# A nanobody against a short-chain collagen C4-like protein

A phenylalanine in one of the target's loops is the landmark of this site: side chains from every CDR of the starting nanobody gather around its ring. The target is a short-chain collagen C4-like protein from Heteroscleromorpha, possibly a single domain of it.

Target sequence: MGGAVYVRWGGLFVQWPGTELVYSGRAGGSRYNHRGGGANHLCMPDDPEHLQYTSGVQGNSYMYGVEYRPHSQPLQTVNYHNVPCAVCHVTTRATLLMIPAKVNCPTNWTTEYTGYLMTERYGHHRSTYECVDKDPESVAGLNGSNDYQALLYHVEPICTGLSCPPYDSEKELTCVVCSH

Starting nanobody (VHH): QVQLQESGGGLVQAGGSLRLSCAASGRTISKVLVGWFRQAPGKEREFVAAIVGTRGYTKYVDSVKGRFTISRDNSKNTVYLEMNSLKPEDTAVYYCGAPKSERNRSIDPEAMDYWGQGTQVTVSS

Modelled complex:
Amino acid sequence: MGGAVYVRWGGLFVQWPGTELVYSGRAGGSRYNHRGGGANHLCMPDDPEHLQYTSGVQGNSYMYGVEYRPHSQPLQTVNYHNVPCAVCHVTTRATLLMIPAKVNCPTNWTTEYTGYLMTERYGHHRSTYECVDKDPESVAGLNGSNDYQALLYHVEPICTGLSCPPYDSEKELTCVVCSH
Amino acid sequence: QVQLQESGGGLVQAGGSLRLSCAASGRTISKVLVGWFRQAPGKEREFVAAIVGTRGYTKYVDSVKGRFTISRDNSKNTVYLEMNSLKPEDTAVYYCGAPKSERNRSIDPEAMDYWGQGTQVTVSS
């Protein structure tokens, strides 16, 4: 009974059978240079449903896809690709925790996935931090995109305020999503 | 009622290519995970590649990334594995597998409800 729900950013698959898909899709967000819209990301379903609408663009708020933009070897193979996502339900555990800057969960917690902490570039309009799967999936037939959208860059720690050591300004921050 | 049938295996020299097919019947595979797995003698069945969802999201084990490509033809209800730059380490019986539910996104072999009979791939050096 019970259970926890999380979004797996960049991953559409699980290693073990105790987690099930609620729905999958593509990450959505606000364009990097737009001041309006939400700062958060949403997993946009592959099968949207509609209510009453007015045809044509109305000059409202806009939902864009999200692109990976790593500069370094971690995740470089998905650079310019759109970020897929899955909303997952852990059926056998009720507590969920995302831990930045870690790769292992606490003792007796289950690792749902490990990844890299990512968010918008420092010179762009801000968005939320997301834990992006370290083995990100590729969409069949999808090649890189140069369309500027919402963007996810690696996060590097800055040693003003964060202690270095143990942090290292030359190392992209990690993350892990845990359940118990 | 659901049946999976692999074909396309064979003997090939290192560096060669093969294309495996997994034809499904009794169920449309356009939304459910379909995976390729392989089993070398004396080893457990291991994940190779999977495709899932209407958009065709894919995943590969690290040792085959860049060499193998999984694809799907919904009109033929068939999943393919194109294997290039084959190595002797790729020698195994290749199976396609699928879970019962489209909500099951596990790549663990124990999560599969249906299996094909397997097709042998032998890569000689």

Every structure and every effect on binding described here is computed, not measured. Residues are numbered sequentially along each chain, without an antibody numbering scheme. All substitutions are in the binder, and each variant is built on the running best and compared with it.

## CDR1 and CDR2 around target F13

K59Y seems to diminish predicted affinity sharply. In the starting design, K59 of CDR2 lies against target F13 and E137 and forms a salt bridge with the latter. Lysine suits such a spot, with a hydrocarbon stem for the ring and a positive tip for the carboxylate. The tyrosine variant cannot be placed reliably on the target, so blaming the lost charge is an inference. K59 stays.

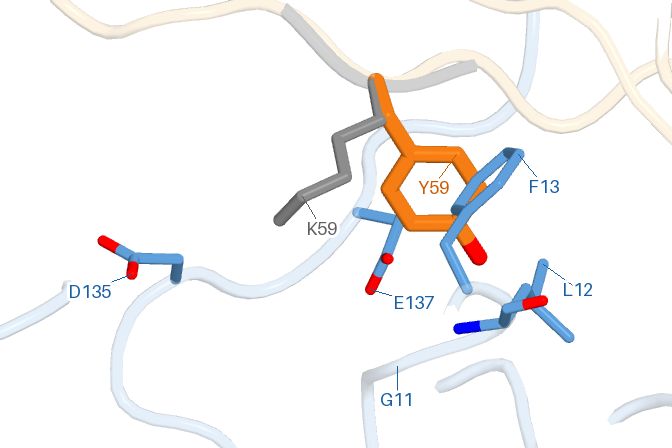
K59Y laid onto the earlier design's pose, with the old side chain in gray, the new one in orange, and target residues including F13, D135 and E137 in blue. The close-ups each come from a single predicted structure, whose polar contacts are dashed; only those that persist from model to model count as bonds in the text.

Modeling suggests that L33D with V52P, versus the running best, greatly loosens binding. Binder L33 in CDR1 and V52 in CDR2 both rest against target F13, and the variant has no dependable binding geometry. Aspartate would put a charge beside a nonpolar ring, while proline could distort the CDR2 backbone. Either might be responsible, and neither is kept.

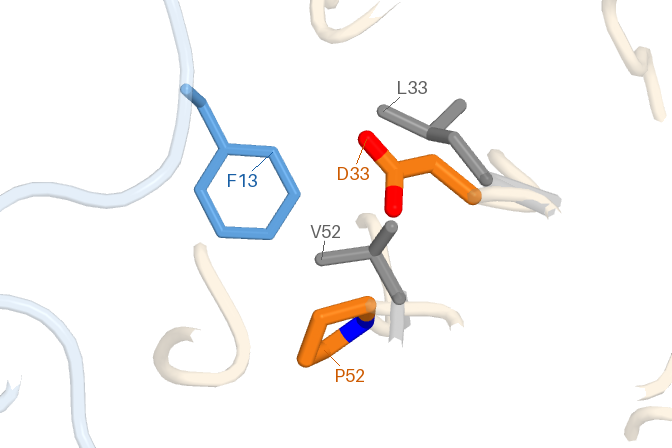
L33D and V52P beside target F13, laid onto the earlier design's pose.

## CDR2 and CDR3 around target L12 and E20

In terms of predicted binding, G56S with R105F makes the binder inferior to the running best. Binder G56 has no consistent contact, but R105 in CDR3 is closely engaged: it hydrogen bonds to target S24 and the backbone of L12, leans on target L21, and pairs its own backbone with that of target V14. A phenyl ring cannot supply arginine's side-chain hydrogen bonds, which makes R105F the likelier cause, although the pose is uncertain and the substitutions are not separated. Both are dropped.

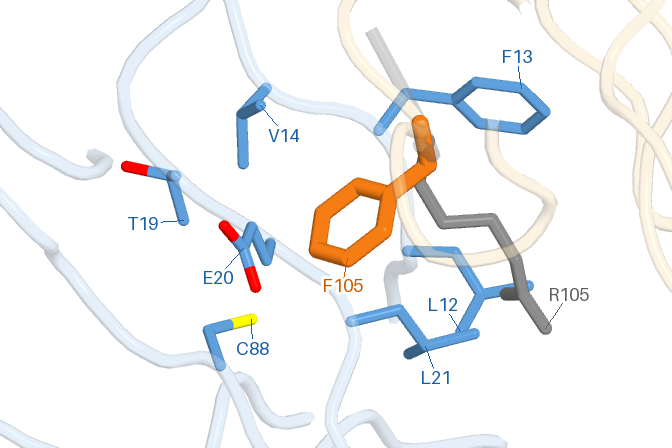
R105F among target L12, F13, V14, E20 and L21.

Applied to this binder, Y57F is predicted to be about neutral for binding. The CDR2 ring still meets target L12, but without its hydroxyl it loses a hydrogen bond to target D46. Elsewhere, binder R103 gains a salt bridge with target E20, and binder N104 settles against target W16. The hydrogen bond may be worth little, or these gains may offset it. The starting design remains the running best.

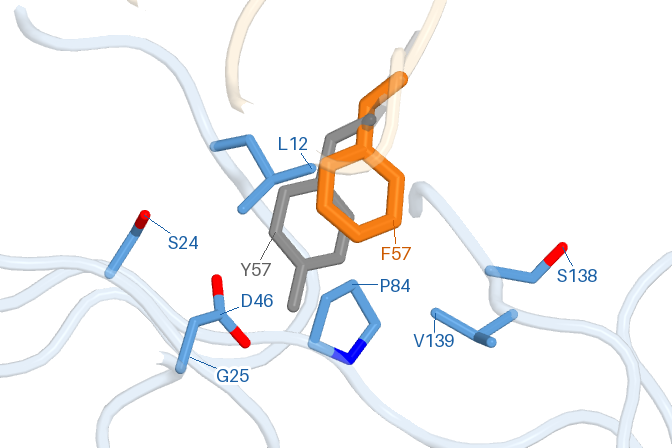
Y57F with target L12, D46, P84 and V139 among its neighbors.

T54K together with N104Y seems to enhance computed affinity. Neither original residue has a lasting contact with the target. Now K54 in CDR2 just grazes target D47, and Y104 in CDR3 lays its ring against target E20. Binder R103 also gains the salt bridge with E20, while giving up a hydrogen bond to the backbone of target L21. More ring surface and a positive charge near an acidic residue could both help, so the credit cannot be divided. The pair is carried forward as the new running best.

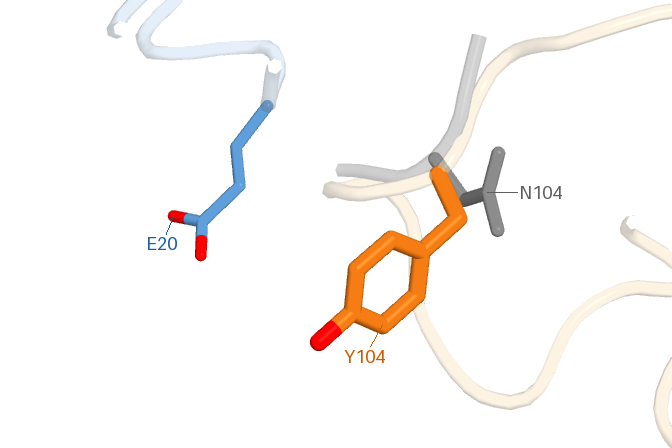
N104Y next to target E20.

The calculation suggests that Y57V with R103V loosens binding considerably. In the running best, Y57 sits against target L12, while R103 lies along target E20, pairs with its charge, and shares a backbone hydrogen bond with target L21. Short, branched valines probably cannot reach as far as either side chain, but no trustworthy pose emerges to show which loss matters more. Both substitutions are discarded.

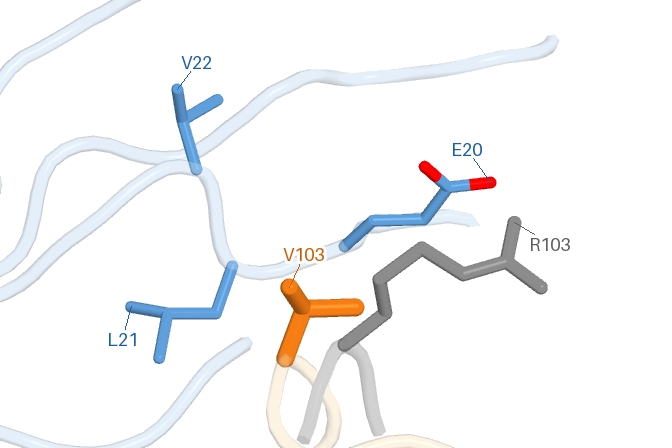
R103V near target E20, L21 and V22, laid onto the earlier design's pose.

## CDR3 along target V14, W16 and L21

R105Y is expected to make the binder far inferior to the running best. Here the arginine touches target F13 and L21 and retains its hydrogen bonds to target L12, V14 and S24. With tyrosine, the binder finds no convincing placement. A rigid ring with a hydroxyl is apparently a poor stand-in for a flexible chain ending in a guanidinium group, and R105 is retained.

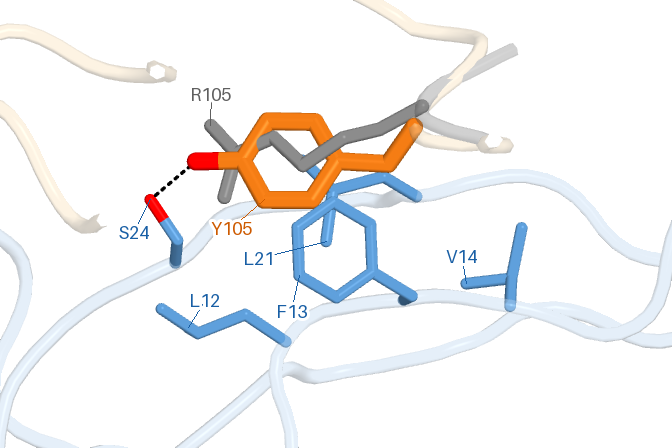
R105Y with target L12, F13, V14, L21 and S24.

E110N is predicted to be highly detrimental to binding. Binder E110 in CDR3 rests against target W16, and the asparagine variant's position on the target is unresolved. The side chain becomes shorter and loses its charge, which might alter the shape of the loop, but the original contact alone does not explain so large an effect. E110 stays.

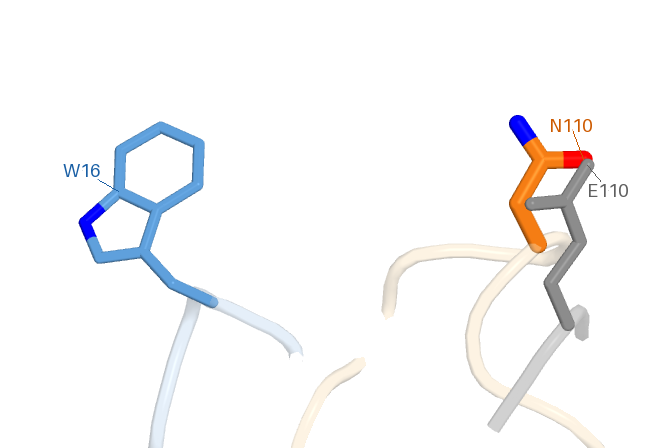
E110N beside target W16.

R103H combined with A111M seems to diminish modeled affinity severely. Binder R103 holds the salt bridge with target E20 and the backbone link to target L21, and A111 sits against target W16. Histidine is shorter than arginine and mostly uncharged, while methionine needs much more room than alanine. With no reliable pose, either remains a plausible cause, and the running best is unchanged.

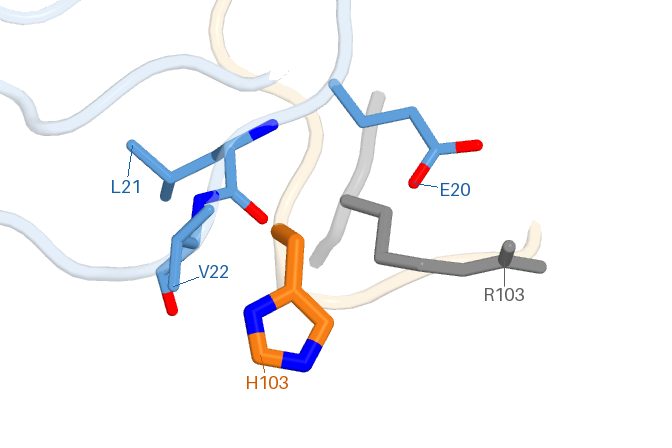
R103H near target E20, L21 and V22, laid onto the earlier design's pose.

## CDR2 and CDR1 beside target R26, E137 and F13

The modeled complex suggests that R55W, versus the running best, tightens binding. R55 in CDR2 forms a salt bridge with target D46, but also brings its positive charge close to target R26. Tryptophan gives up the salt bridge and keeps the packing against D46. A broad, neutral ring presumably suits this mixed-charge patch because it covers the surface without repelling R26. W55 joins the running best.

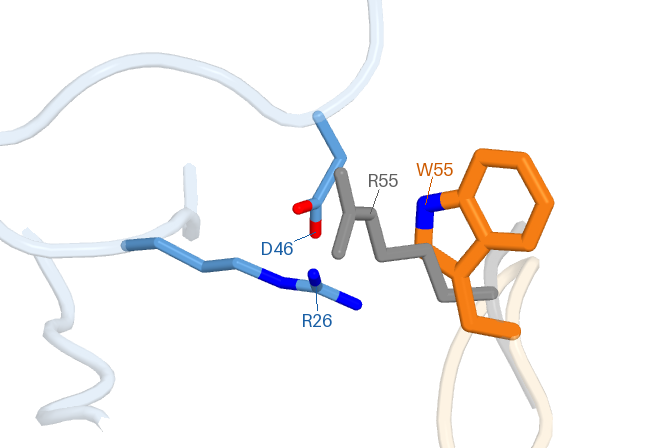
R55W with target R26 and D46.

In terms of computed binding, T58V leaves the binder roughly on par with the running best. Threonine and valine are similar in shape, and at this CDR2 position each only brushes target E137. The hydroxyl appears to contribute little to the interface. The substitution is not adopted.

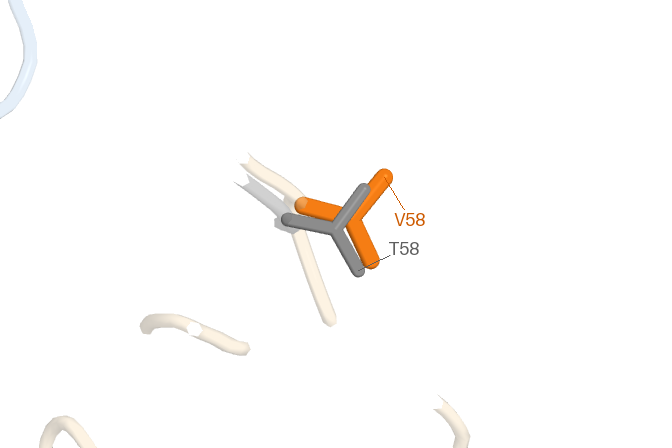
T58V, with no target residue near enough to be drawn.

Applied to this binder, L33Y is predicted to be beneficial for binding. The CDR1 tyrosine contacts target F13 as leucine did, now with an aromatic ring. Nearby, binder A50 comes into contact with F13 and binder V52 with target L12, suggesting a snugger fit around this loop. Binder framework residue D62 also ends up near the like-charged target D135, a possible cost that the packing seems to outweigh. Y33 is carried forward.

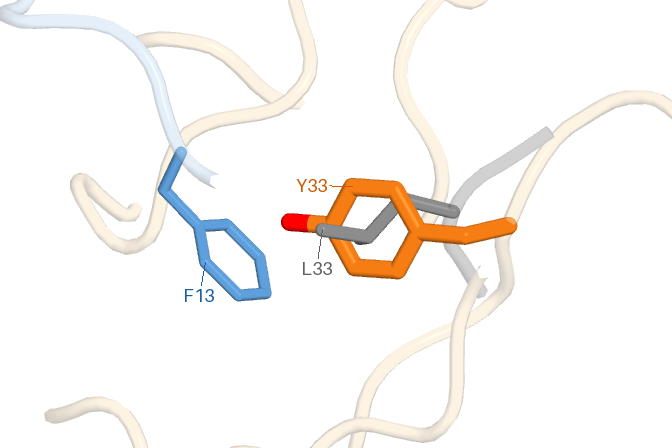
L33Y beside target F13.

## CDR2 and CDR3 at target E137, E20 and W16

K59N with S106V seems to diminish predicted affinity greatly. Binder K59 still spans target F13 and E137, whereas S106 in CDR3 only skims target F13, V14 and W16. Asparagine cannot preserve the salt bridge with E137, and valine might disturb the CDR3 backbone. The variant has no well-defined pose and the effects cannot be separated, so both explanations stay open. Neither substitution is kept.

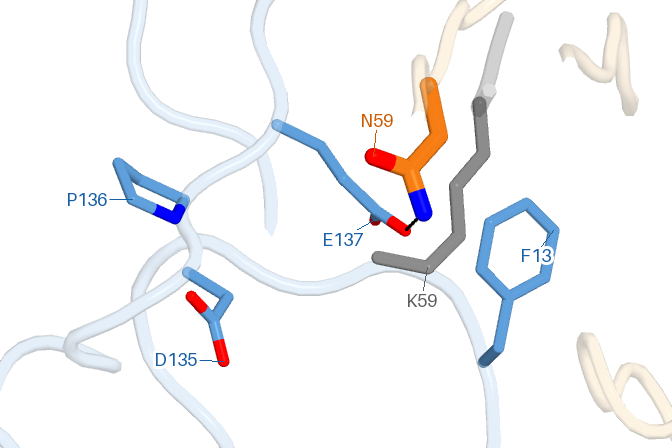
K59N with target F13, D135, P136 and E137.

Modeling suggests that R103S loosens binding markedly, and it is set aside. In the current running best, R103 lies against target E20 and bonds through its backbone to target L21, though the salt bridge is no longer seen. Serine could in principle make the same backbone bond, yet the variant cannot be positioned with confidence. This single substitution points to the arginine side chain itself, perhaps for its reach or its charge near E20.

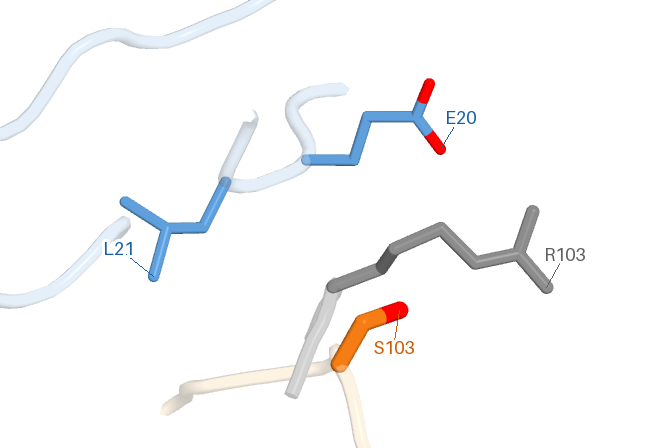
R103S near target E20 and L21.

In terms of predicted binding, A111L makes the binder far inferior to the running best. Leucine still touches target W16, as alanine does, but binder Y104 loses its contact with target E20. The extra bulk probably shifts CDR3 out of its fit, a reading consistent with the earlier variant carrying A111M. Alanine is retained.

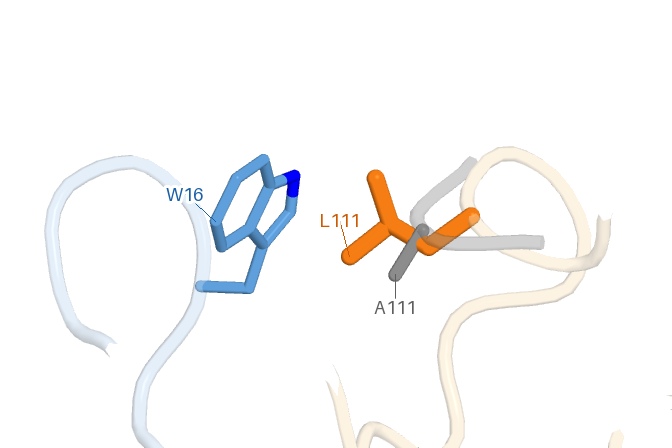
A111L beside target W16.

R105S is predicted to be strongly detrimental to binding, so arginine stays. Serine is likely too short to reach target S24 and the L12 backbone or to cover target F13 and L21, and no credible pose is found. Since a small polar residue fares poorly here, as do the variants with aromatic ones, the position appears to need arginine's combination of length and hydrogen bond donors.

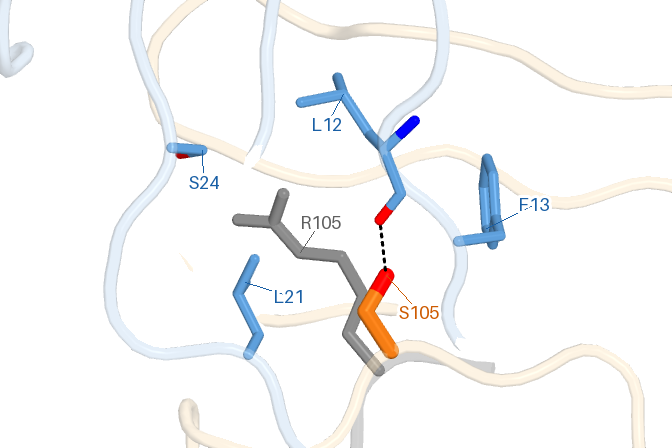
R105S with target L12, F13, L21 and S24.

K59L seems to diminish computed affinity. Leucine preserves the packing against target F13 and E137 but cannot form the salt bridge. That makes this the clearest sign that the positive charge matters, and the same inference fits the tyrosine and asparagine variants. The running best keeps K59.

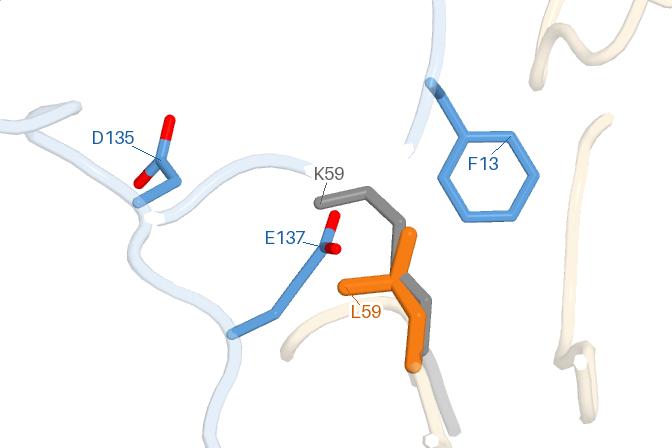
K59L with target F13, D135 and E137.

## The whole interface

The best design overall carries L33Y, T54K, R55W and N104Y. It is predicted to bind far better than the starting nanobody, with moderate confidence in the modeled interface.

Final sequence: QVQLQESGGGLVQAGGSLRLSCAASGRTISKVYVGWFRQAPGKEREFVAAIVGKWGYTKYVDSVKGRFTISRDNSKNTVYLEMNSLKPEDTAVYYCGAPKSERYRSIDPEAMDYWGQGTQVTVSS

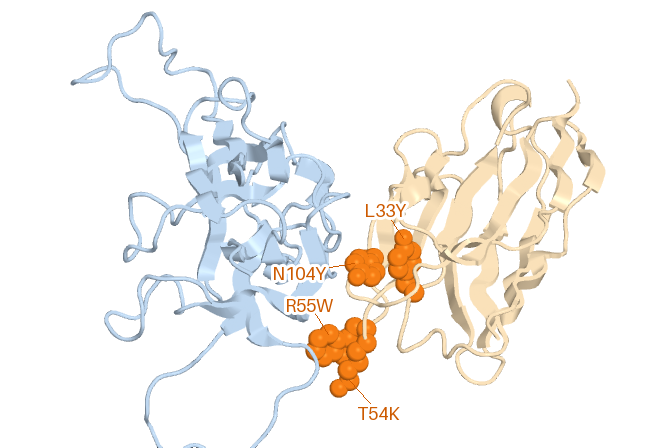
The final complex, with the target in pale blue, the binder in pale orange, and the side chains changed by L33Y, T54K, R55W and N104Y as orange spheres.

The predictions favor a binder that encloses target F13 with an aromatic ring at position 33, nonpolar side chains at 50, 52 and 107, and the stems of K59 and R105. They favor long, basic residues at the polar anchors: K59 for target E137, R103 along target E20, and R105 for target S24 and the L12 backbone, with the CDR3 backbone bonded to target V14 and L21.

Around this core, aromatic rings are favored. Binder W55 covers target R26 and D46, and Y57 meets target L12, P84 and V139, its hydroxyl appearing dispensable in the starting design. Binder Y104, introduced only alongside K54, lies against target W16 and E20. Beside W16, the models prefer a binder that keeps E110 and the small A111.

The changes to avoid are replacing the basic anchors, adding bulk at binder position 111, and placing a positive charge next to target R26. Aspartate at binder position 33 combined with proline at 52 is also disfavored.